Biochemist: An arginine sits on a helix of our target, a VRR-NUC domain-containing protein, between a nearby glutamate and an asparagine. The binder facing it is a nanobody, numbered sequentially along its chain.

Target: MRESQIEKALVQQVKALGGEVRKVKWIGRNSAPDRLVMIKGNSFWAELKAPGEKPTPAQAREHERMRNMGQRIEVIDSIEQIQDLLK

Starting nanobody: QVQLVESGGGMVQPGGSLRLSCAASGFNFRNFDMAWVRRAPGKGPEWVSTIRSFGSTTYYADSVKGRFTISRDNAKNTLYLQMNSLKPEDTALYYCARALYGSYYSDPEDYSYWGQGTQVTVSS

Modelled complex:
């Protein structure tokens, strides 16, 4: 399974719930999560990975800073995770 | 300053029960996945269980499924592990750990902070 298949599944399932997905990049800073998932009452940032792959150390540090500021960050490396994350 | 303080360990006979607690401070506890990891004598770290920050979904190592229950109280910034039907193989130093990401990684690099651990000894 490839990361692109996980991305397609995420986008499809989010759209089915009436949500939106946007690709993210920080201006002037590295290691932004790959996507912002916007669902009424359940928005989160998503880092997409091929199965078994992990965020880089720099990405992990950025995610921790964001979580400490109240942001929900999810690392997604399987299609099975997606349904649970969207509940 | 991040602190994780475990408690509730002790000696029990096989078949006994213990409840571990982990008091967390210095970070936004409710937004982090939390895990229990154990280290048996002479062995490396072994992932035990994870509870996600959202949805309260739980994951367990096969060796503890059905016997251990992870839970959290976000109002008290506390992580718990209820351990039932304990076996000698469960003897270990049990650590509370803050996960960098998801529940199925057992590599020590997957956790940003660790407590000092609480000893569980199951003796026959």
């Amino acid at each position: 399974m490839r990361e692109s298949q996980i991305e397609k599944a995420l986008v499809q399932q989010v759209k089915a719930l009436g949500g939106e997905v946007r690709k993210v990049k920080w201006i002037g800073r590295n290691s932004a999560p790959d996507r912002l998932v916007m669902i009424k009452g359940n928005s989160f940032w998503a880092e997409l990975k091929a199965p078994g792959e992990k965020p880089t150390p720099a990405q992990a540090r950025e995610h921790e800073r964001m979580r400490n500021m109240g942001q929900r960050i999810e690392v997604i490396d399987s299609i099975e995770q997606i349904q649970d994350l969207l509940k | 300053q991040v602190q994780l303080v475990e408690s509730g360990g002790g000696m029990v006979q096989p078949g006994g029960s213990l409840r571990l607690s982990c008091a967390a401070s210095g970070f936004n506890f409710r937004n982090f996945d939390m895990a229990w990891v154990r280290r048996a004598p002479g062995k490396g770290p072994e992932w035990v269980s994870t509870i996600r920050s959202f949805g309260s979904t739980t994951y367990y190592a096969d060796s503890v499924k059905g016997r251990f229950t992870i839970s959290r109280d976000n109002a008290k910034n506390t992580l718990y592990l209820q351990m039932n039907s304990l076996k000698p193989e469960d003897t270990a130093l049990y650590y509370c750990a803050r996960a960098l990401y998801g529940s199925y990684y057992s590599d020590p690099e997957d956790y940003s902070y660790w407590g000092q651990g609480t000893q569980v000894t199951v003796s026959s």

Structural biologist: Every structure and outcome here is computed, not measured in a lab. Initially, the binder's CDR1 lies against those target residues, R67, E64 and N68. CDR2 meets target R72, and CDR3 reaches target K54, P55, E64 and D77. Each round mutates the working design, our best binder so far.

Biochemist: Assume S112->Y is introduced in CDR3, where the serine has no steady target contact. Is binding predicted to drop?

Structural biologist: No, it's predicted to stay about level. Tyrosine finds no lasting partner either, and serine stays.

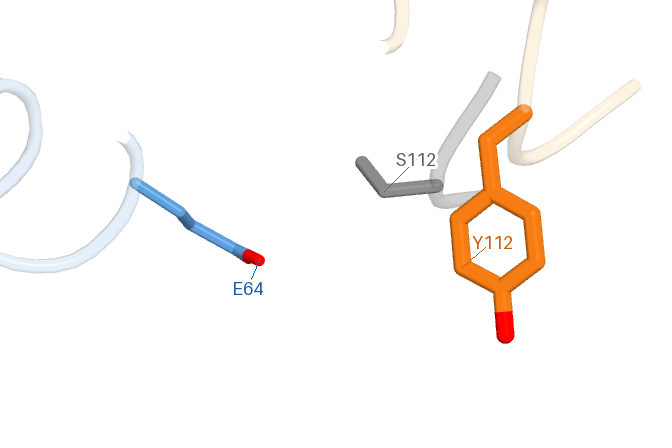
S112->Y near target E64, with the old side chain gray, the new orange and target residues blue. Here and below, any dashes link polar atoms that lie close in one sampled model; only those that persist from model to model count as bonds in the text.

Biochemist: Predict the consequence of F54->Q + L100->E + Y105->N. F54 in CDR2 rests on target R72. In CDR3, L100 grazes target A60 and R67, and Y105 meets target K54.

Structural biologist: Probably weaker engagement. No reliable pose emerges. Losing three largely nonpolar side chains may matter, but their effects can't be separated.

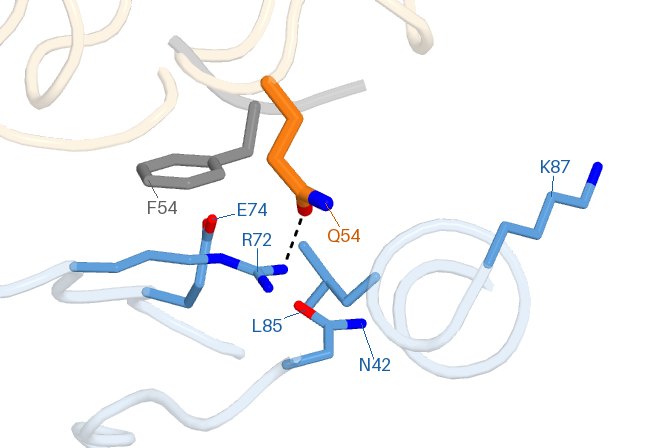
F54->Q with target N42, R72 and E74.

Biochemist: Tag F32->W + R52->K + D110->S as better, worse or tie. F32 covers target E64, R67 and N68, R52 brushes target E74 and L85, and D110 salt-bridges target K54.

Structural biologist: A predicted tie, so nothing is kept. W32 and binder N28 lose target N68, and S110 lacks the bridge. New links may compensate: K52 pairs with target E74, and binder Y59 hydrogen-bonds target D84.

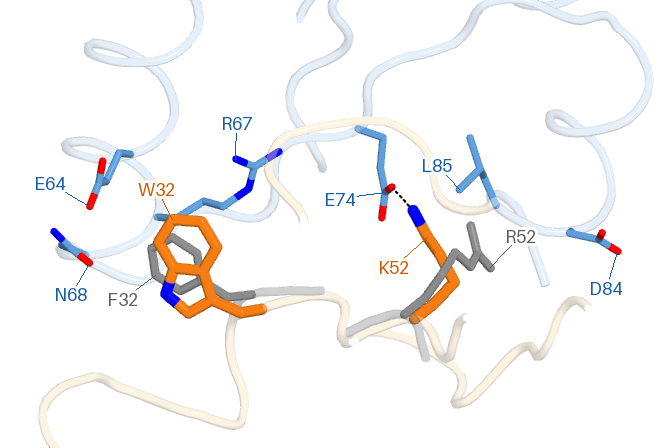
F32->W + R52->K with target E64, R67, N68 and E74.

Biochemist: Y101 in CDR3 lies against target K54 and P55. With Y101->M, is binding predicted to drop?

Structural biologist: Yes, it's predicted to drop, and the binder's placement becomes uncertain. Flexible methionine probably can't replace a flat ring against proline and the lysine's carbon chain.

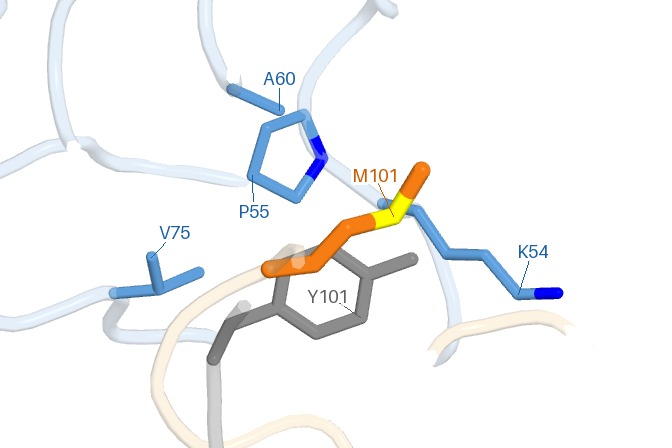
Y101->M with target K54, P55 and A60.

Biochemist: Predict the effect of S103->H + Y104->R in CDR3. S103 has no regular partner, and Y104 leans on target D77.

Structural biologist: Probably stronger engagement, and this becomes the working design. H103 contacts target Q81, and R104 salt-bridges target D77. Pairing that acid with a positive charge plausibly helps, though either mutation could contribute.

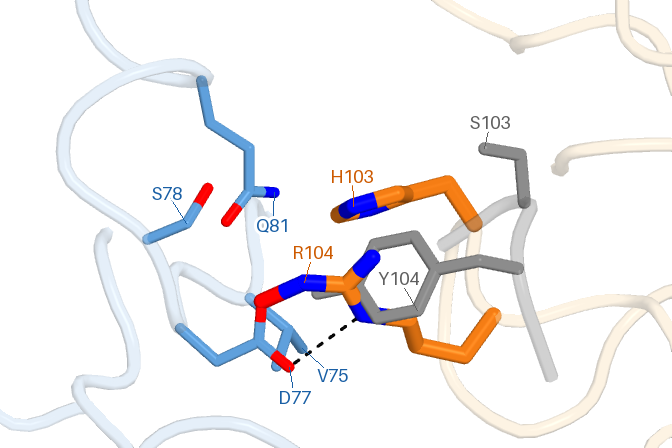
S103->H + Y104->R with target V75, D77 and Q81.

Biochemist: F54 now touches target N42 and R72. Is F54->H better, worse or a tie?

Structural biologist: A computed tie, so phenylalanine stays. Histidine still lies against target R72 and hydrogen-bonds target N42, R72 and the K87 backbone. Those bonds may only repay the cost of shedding water.

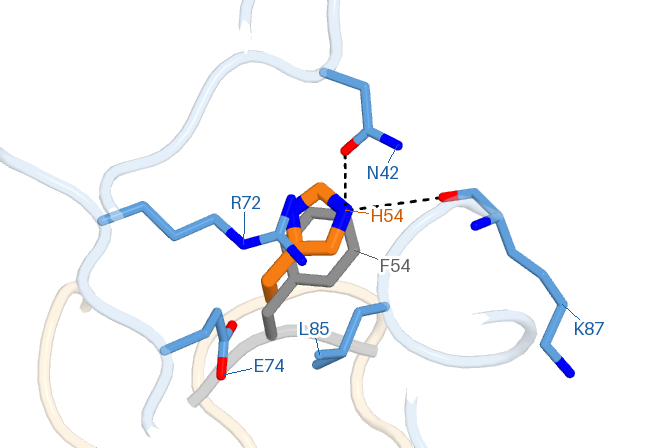
F54->H with target N42, R72 and K87.

Biochemist: Assume F54->L + Y101->A + G102->I. The two rings contact target N42, R72, K54 and P55, while G102 has no stable contact. Is binding predicted to drop?

Structural biologist: Yes, it's predicted to drop sharply, with no dependable pose. Removing both rings and enlarging the glycine could each hurt.

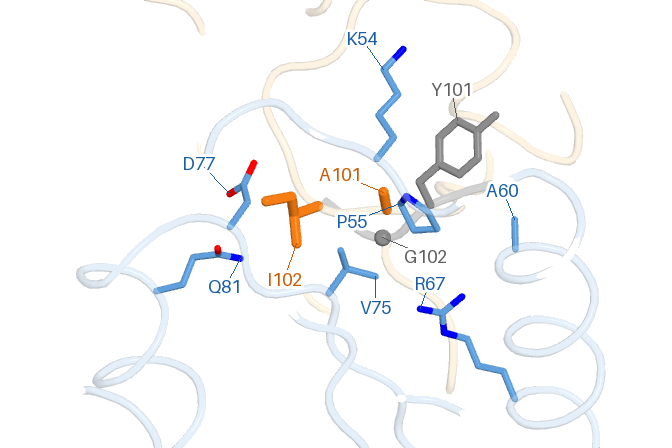
Y101->A + G102->I with target K54, P55 and R67.

Biochemist: Predict engagement for F54->H + R104->H + D110->G. F54 meets target N42 and R72, while R104 and D110 bridge to target D77 and K54, respectively.

Structural biologist: Probably weaker. H54 hydrogen-bonds both its neighbors, but the two salt bridges vanish. Since F54->H alone ties, those losses are the likelier cause.

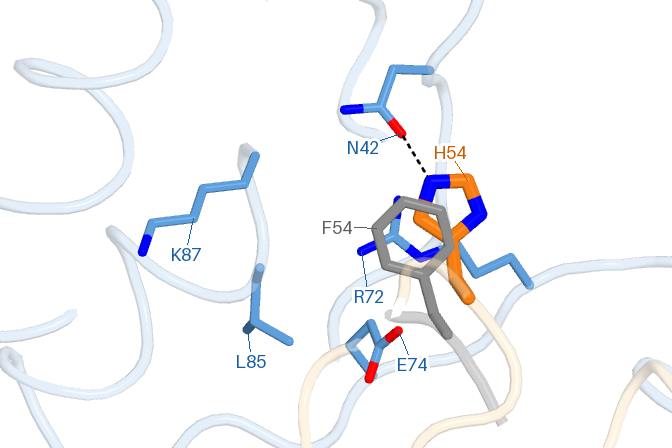
F54->H beside target N42, R72 and E74.

Biochemist: How would you tag N28->L in CDR1? The asparagine touches target N68 and bonds to it through its own backbone.

Structural biologist: Predicted better, and it joins the working design. Leucine preserves both contacts, since a backbone bond needs no polar side chain. Binder N31 gains a hydrogen bond to the target's G70 backbone, so the loop may sit more snugly.

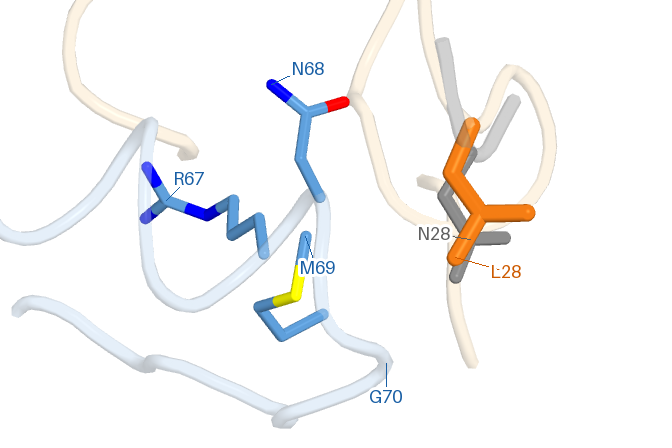
N28->L with target R67, N68 and G70.

Biochemist: Suppose F54->H + T57->I enters CDR2. F54 rests on target R72, and T57 has no steady partner. Is binding predicted to fall?

Structural biologist: Yes, it's expected to fall. H54 hydrogen-bonds target R72 and I57 touches target D84, while binder Y101 loses a contact with target A60. A greasy group beside an acid may be unfavorable, but it isn't tested alone.

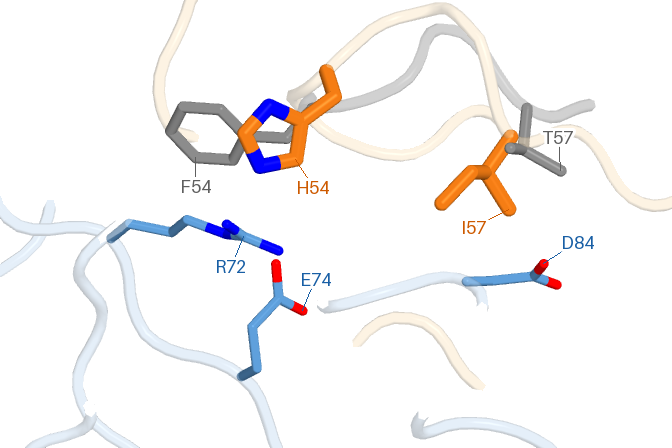
F54->H + T57->I with target R72, E74 and D84.

Biochemist: Predict the consequence of F54->H + G55->N + L100->R. F54 still meets target R72, G55 holds nothing steadily, and L100 skims target A60 and R67.

Structural biologist: Probably stronger engagement, and all three carry forward. H54 hydrogen-bonds target R72, and both H54 and N55 bond to the target's K87 backbone. R100 only skims, as leucine does. The double hold on the target's chain end may help, though no single mutation can take the credit.

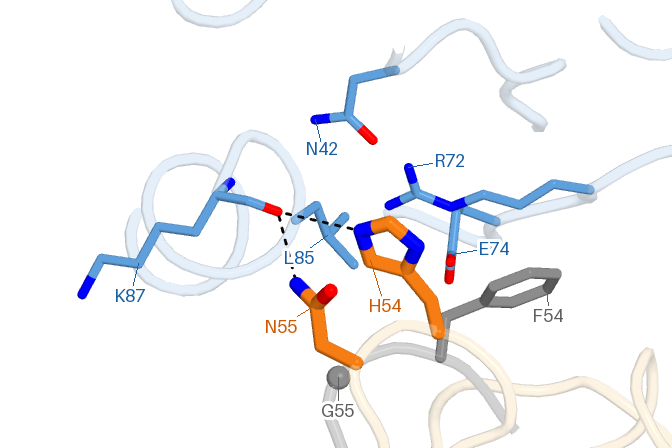
F54->H + G55->N with target R72 and K87.

Biochemist: Better, worse or tie for F27->R + D110->E? F27 in CDR1 brushes target N68, and D110 salt-bridges target K54.

Structural biologist: Predicted far worse. E110 loses the bridge despite keeping its charge. R27 grazes target N68 and M69, while binder L28 and N31 lose hydrogen bonds. The longer acid may fit poorly, and F27 may be needed to brace CDR1.

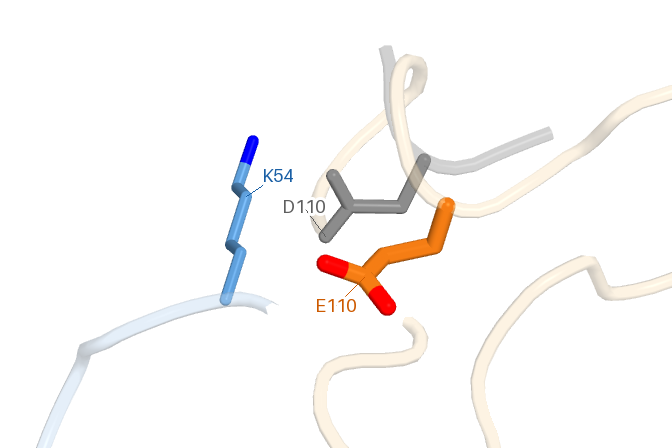
D110->E with target K54.

Biochemist: Assume D33->H + G102->L + H103->T. D33 has no firm contact, G102 grazes target R67 and E74, and H103 now touches target V75 and hydrogen-bonds target D77. Is binding predicted to drop?

Structural biologist: Yes, a drop is predicted. H33 only brushes target R67, I73 and E74, and neither L102 nor T103 holds the target. CDR3 may rearrange at a cost that binder R100's new bridge to target E64 can't cover.

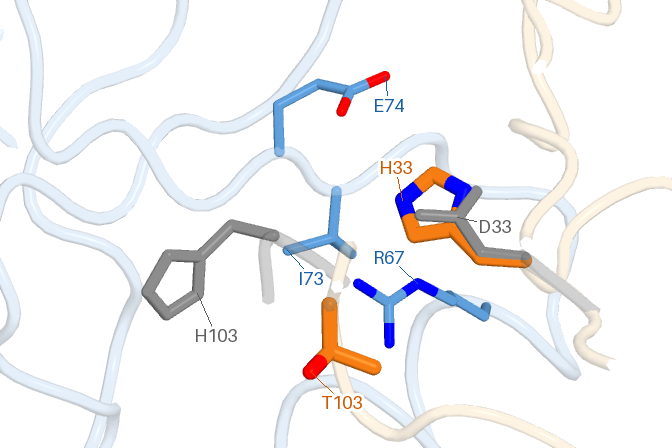
H103->T + D33->H near target R67, I73 and E74, with the old binder laid onto the new pose.

Biochemist: Predict the effect of N31->M + F32->S + R104->D. N31 bonds to the target backbone at R67, G70 and Q71, F32 covers the helix around target R67, and R104 pairs with target D77.

Structural biologist: Probably much weaker engagement. M31 lies against target G70, Q71 and R72 without those bonds, while S32 and D104 lose contact. Missing hydrogen bonds, a missing ring and repulsion between acids could all contribute.

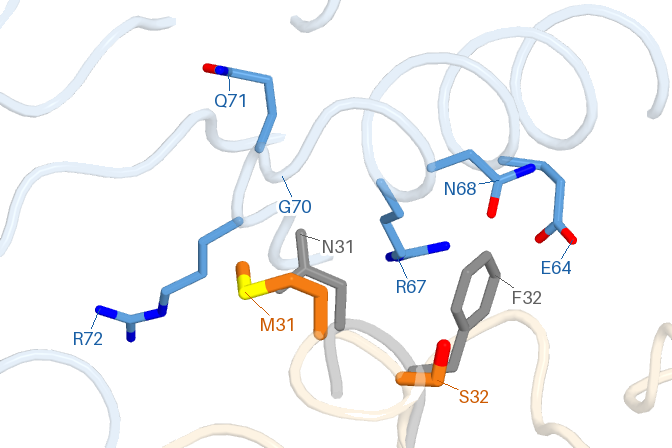
N31->M + F32->S with target E64, R67, N68, G70 and Q71.

Biochemist: Tag H103->T + P108->L. H103 contacts target V75 and D77, whereas P108 in CDR3 has no lasting partner.

Structural biologist: Predicted worse. T103 touches both target residues but loses the hydrogen bond to D77, and L108 gains nothing. Either that bond or proline's stiffening of the loop may matter.

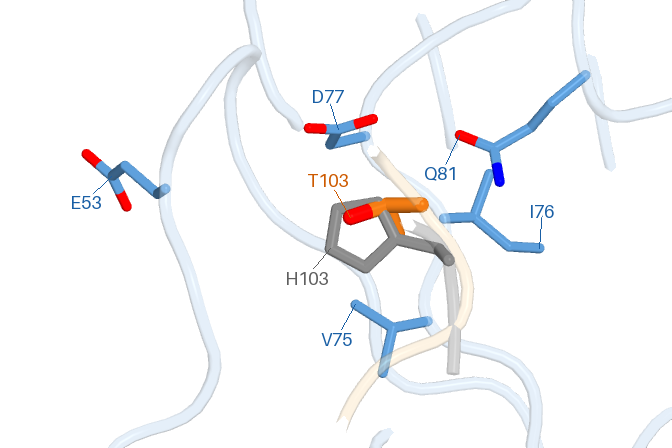
H103->T with target V75, D77 and Q81.

Biochemist: Take G102->L alone, at the glycine skimming target R67 and E74. Is binding predicted to drop?

Structural biologist: Yes, it's predicted to drop steeply. Leucine makes no steady contact, although binder R100 and Y101 gain some. The contacts don't explain so large a loss. The loop may need glycine's small size or backbone freedom, consistent with the other variants that replace it.

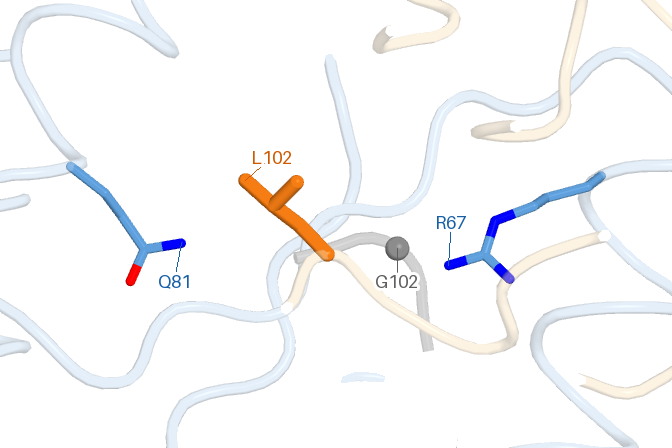
G102->L with target R67 and Q81.

Biochemist: Predict engagement for L28->N + N31->W + H54->D. L28 holds target N68, N31 bonds to the nearby target backbone, and H54 bonds to target R72 and K87.

Structural biologist: Probably far weaker, with no trustworthy pose to inspect. This undoes the favorable leucine, and bulky tryptophan probably can't reproduce asparagine's bonds. The aspartate's share is unknown.

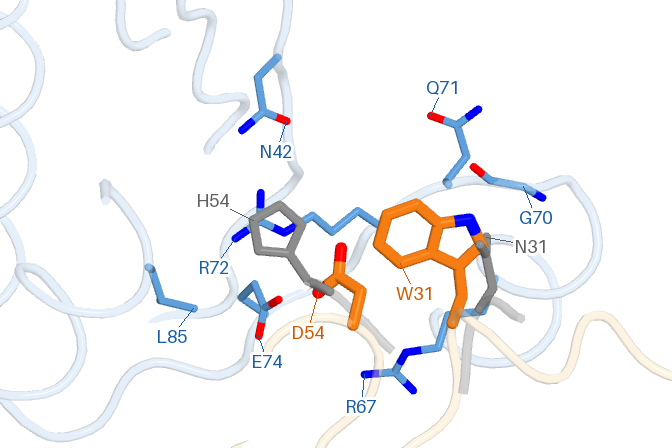
N31->W + H54->D with target R67, G70, Q71 and R72.

Biochemist: Which tag fits A99->I + Y105->P? Neither CDR3 residue steadily touches the target in the working design.

Structural biologist: Worse, by prediction. Neither replacement makes steady contact either, so the interface offers little explanation. Added bulk or proline's restricted backbone might distort the loop.

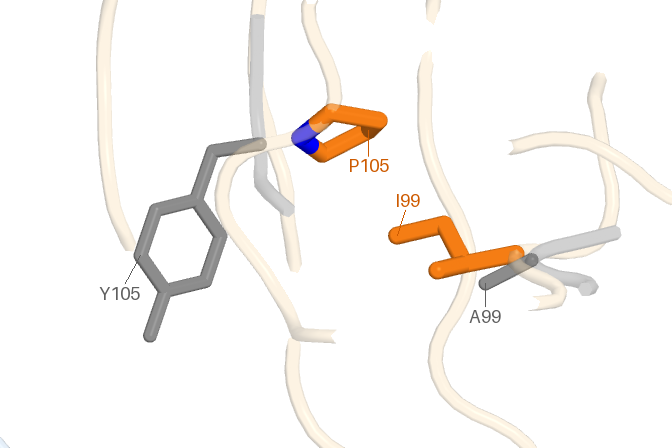
Y105->P + A99->I, with no target residue close enough to draw.

Biochemist: Assume H54->Q + R100->Y + H103->R. H54 bonds to target R72 and K87, R100 grazes target A60 and R67, and H103 holds target V75 and D77. Is binding predicted to drop?

Structural biologist: Yes, it's predicted to drop. Q54 touches target R72 but loses both hydrogen bonds, and Y100 meets target A60. R103 bridges to target D77 and bonds to the target backbone at G52 and E53, yet approaches the positive target K54. That repulsion and the lost bonds may outweigh the gains.

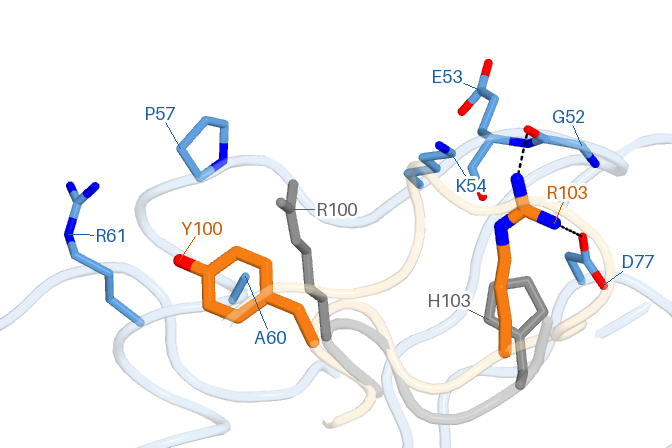
H103->R + R100->Y with target G52, E53, K54, A60 and D77.

Biochemist: Which design comes out best overall?

Structural biologist: The one carrying N28->L + F54->H + G55->N + L100->R + S103->H + Y104->R. It is predicted to be far better than the start, with a confidently modelled interface.

Final nanobody: QVQLVESGGGMVQPGGSLRLSCAASGFLFRNFDMAWVRRAPGKGPEWVSTIRSHNSTTYYADSVKGRFTISRDNAKNTLYLQMNSLKPEDTALYYCARARYGHRYSDPEDYSYWGQGTQVTVSS

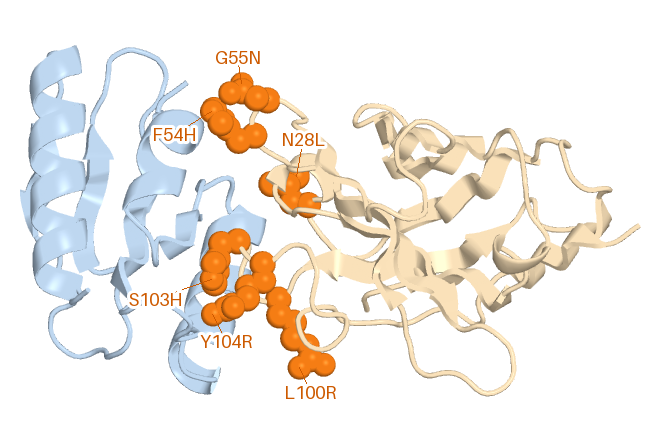
The whole final complex, with the target pale blue, the binder pale orange and side chains that differ from the start as orange spheres.

Biochemist: So what does this target want from a binder?

Structural biologist: In CDR1, the predictions favor leucine at 28 against target N68, a small amide at 31 bonding to target backbone, and an aromatic ring at 32 over the helix around target R67. In CDR2, they favor a positive residue at 52 near target E74, and hydrogen-bonding side chains at 54 and 55 toward target R72 and K87. That pair's gain appears only together with binder R100, and histidine at 54 alone merely ties.

In CDR3, they favor tyrosine at 101 against target K54 and P55, histidine at 103 beside target V75 and D77, and complementary charges: binder R98 with target E64, R104 with target D77, and D110 with target K54. Much of this rests on combined mutations, and R98 is never varied.

They disfavor bulk at binder G102 and loss of the Y101 ring. More tentatively, they argue against breaking the CDR3 salt bridges, putting a greasy side chain beside target D84, or disturbing residues that may shape the binder's loops, even those that scarcely reach the target.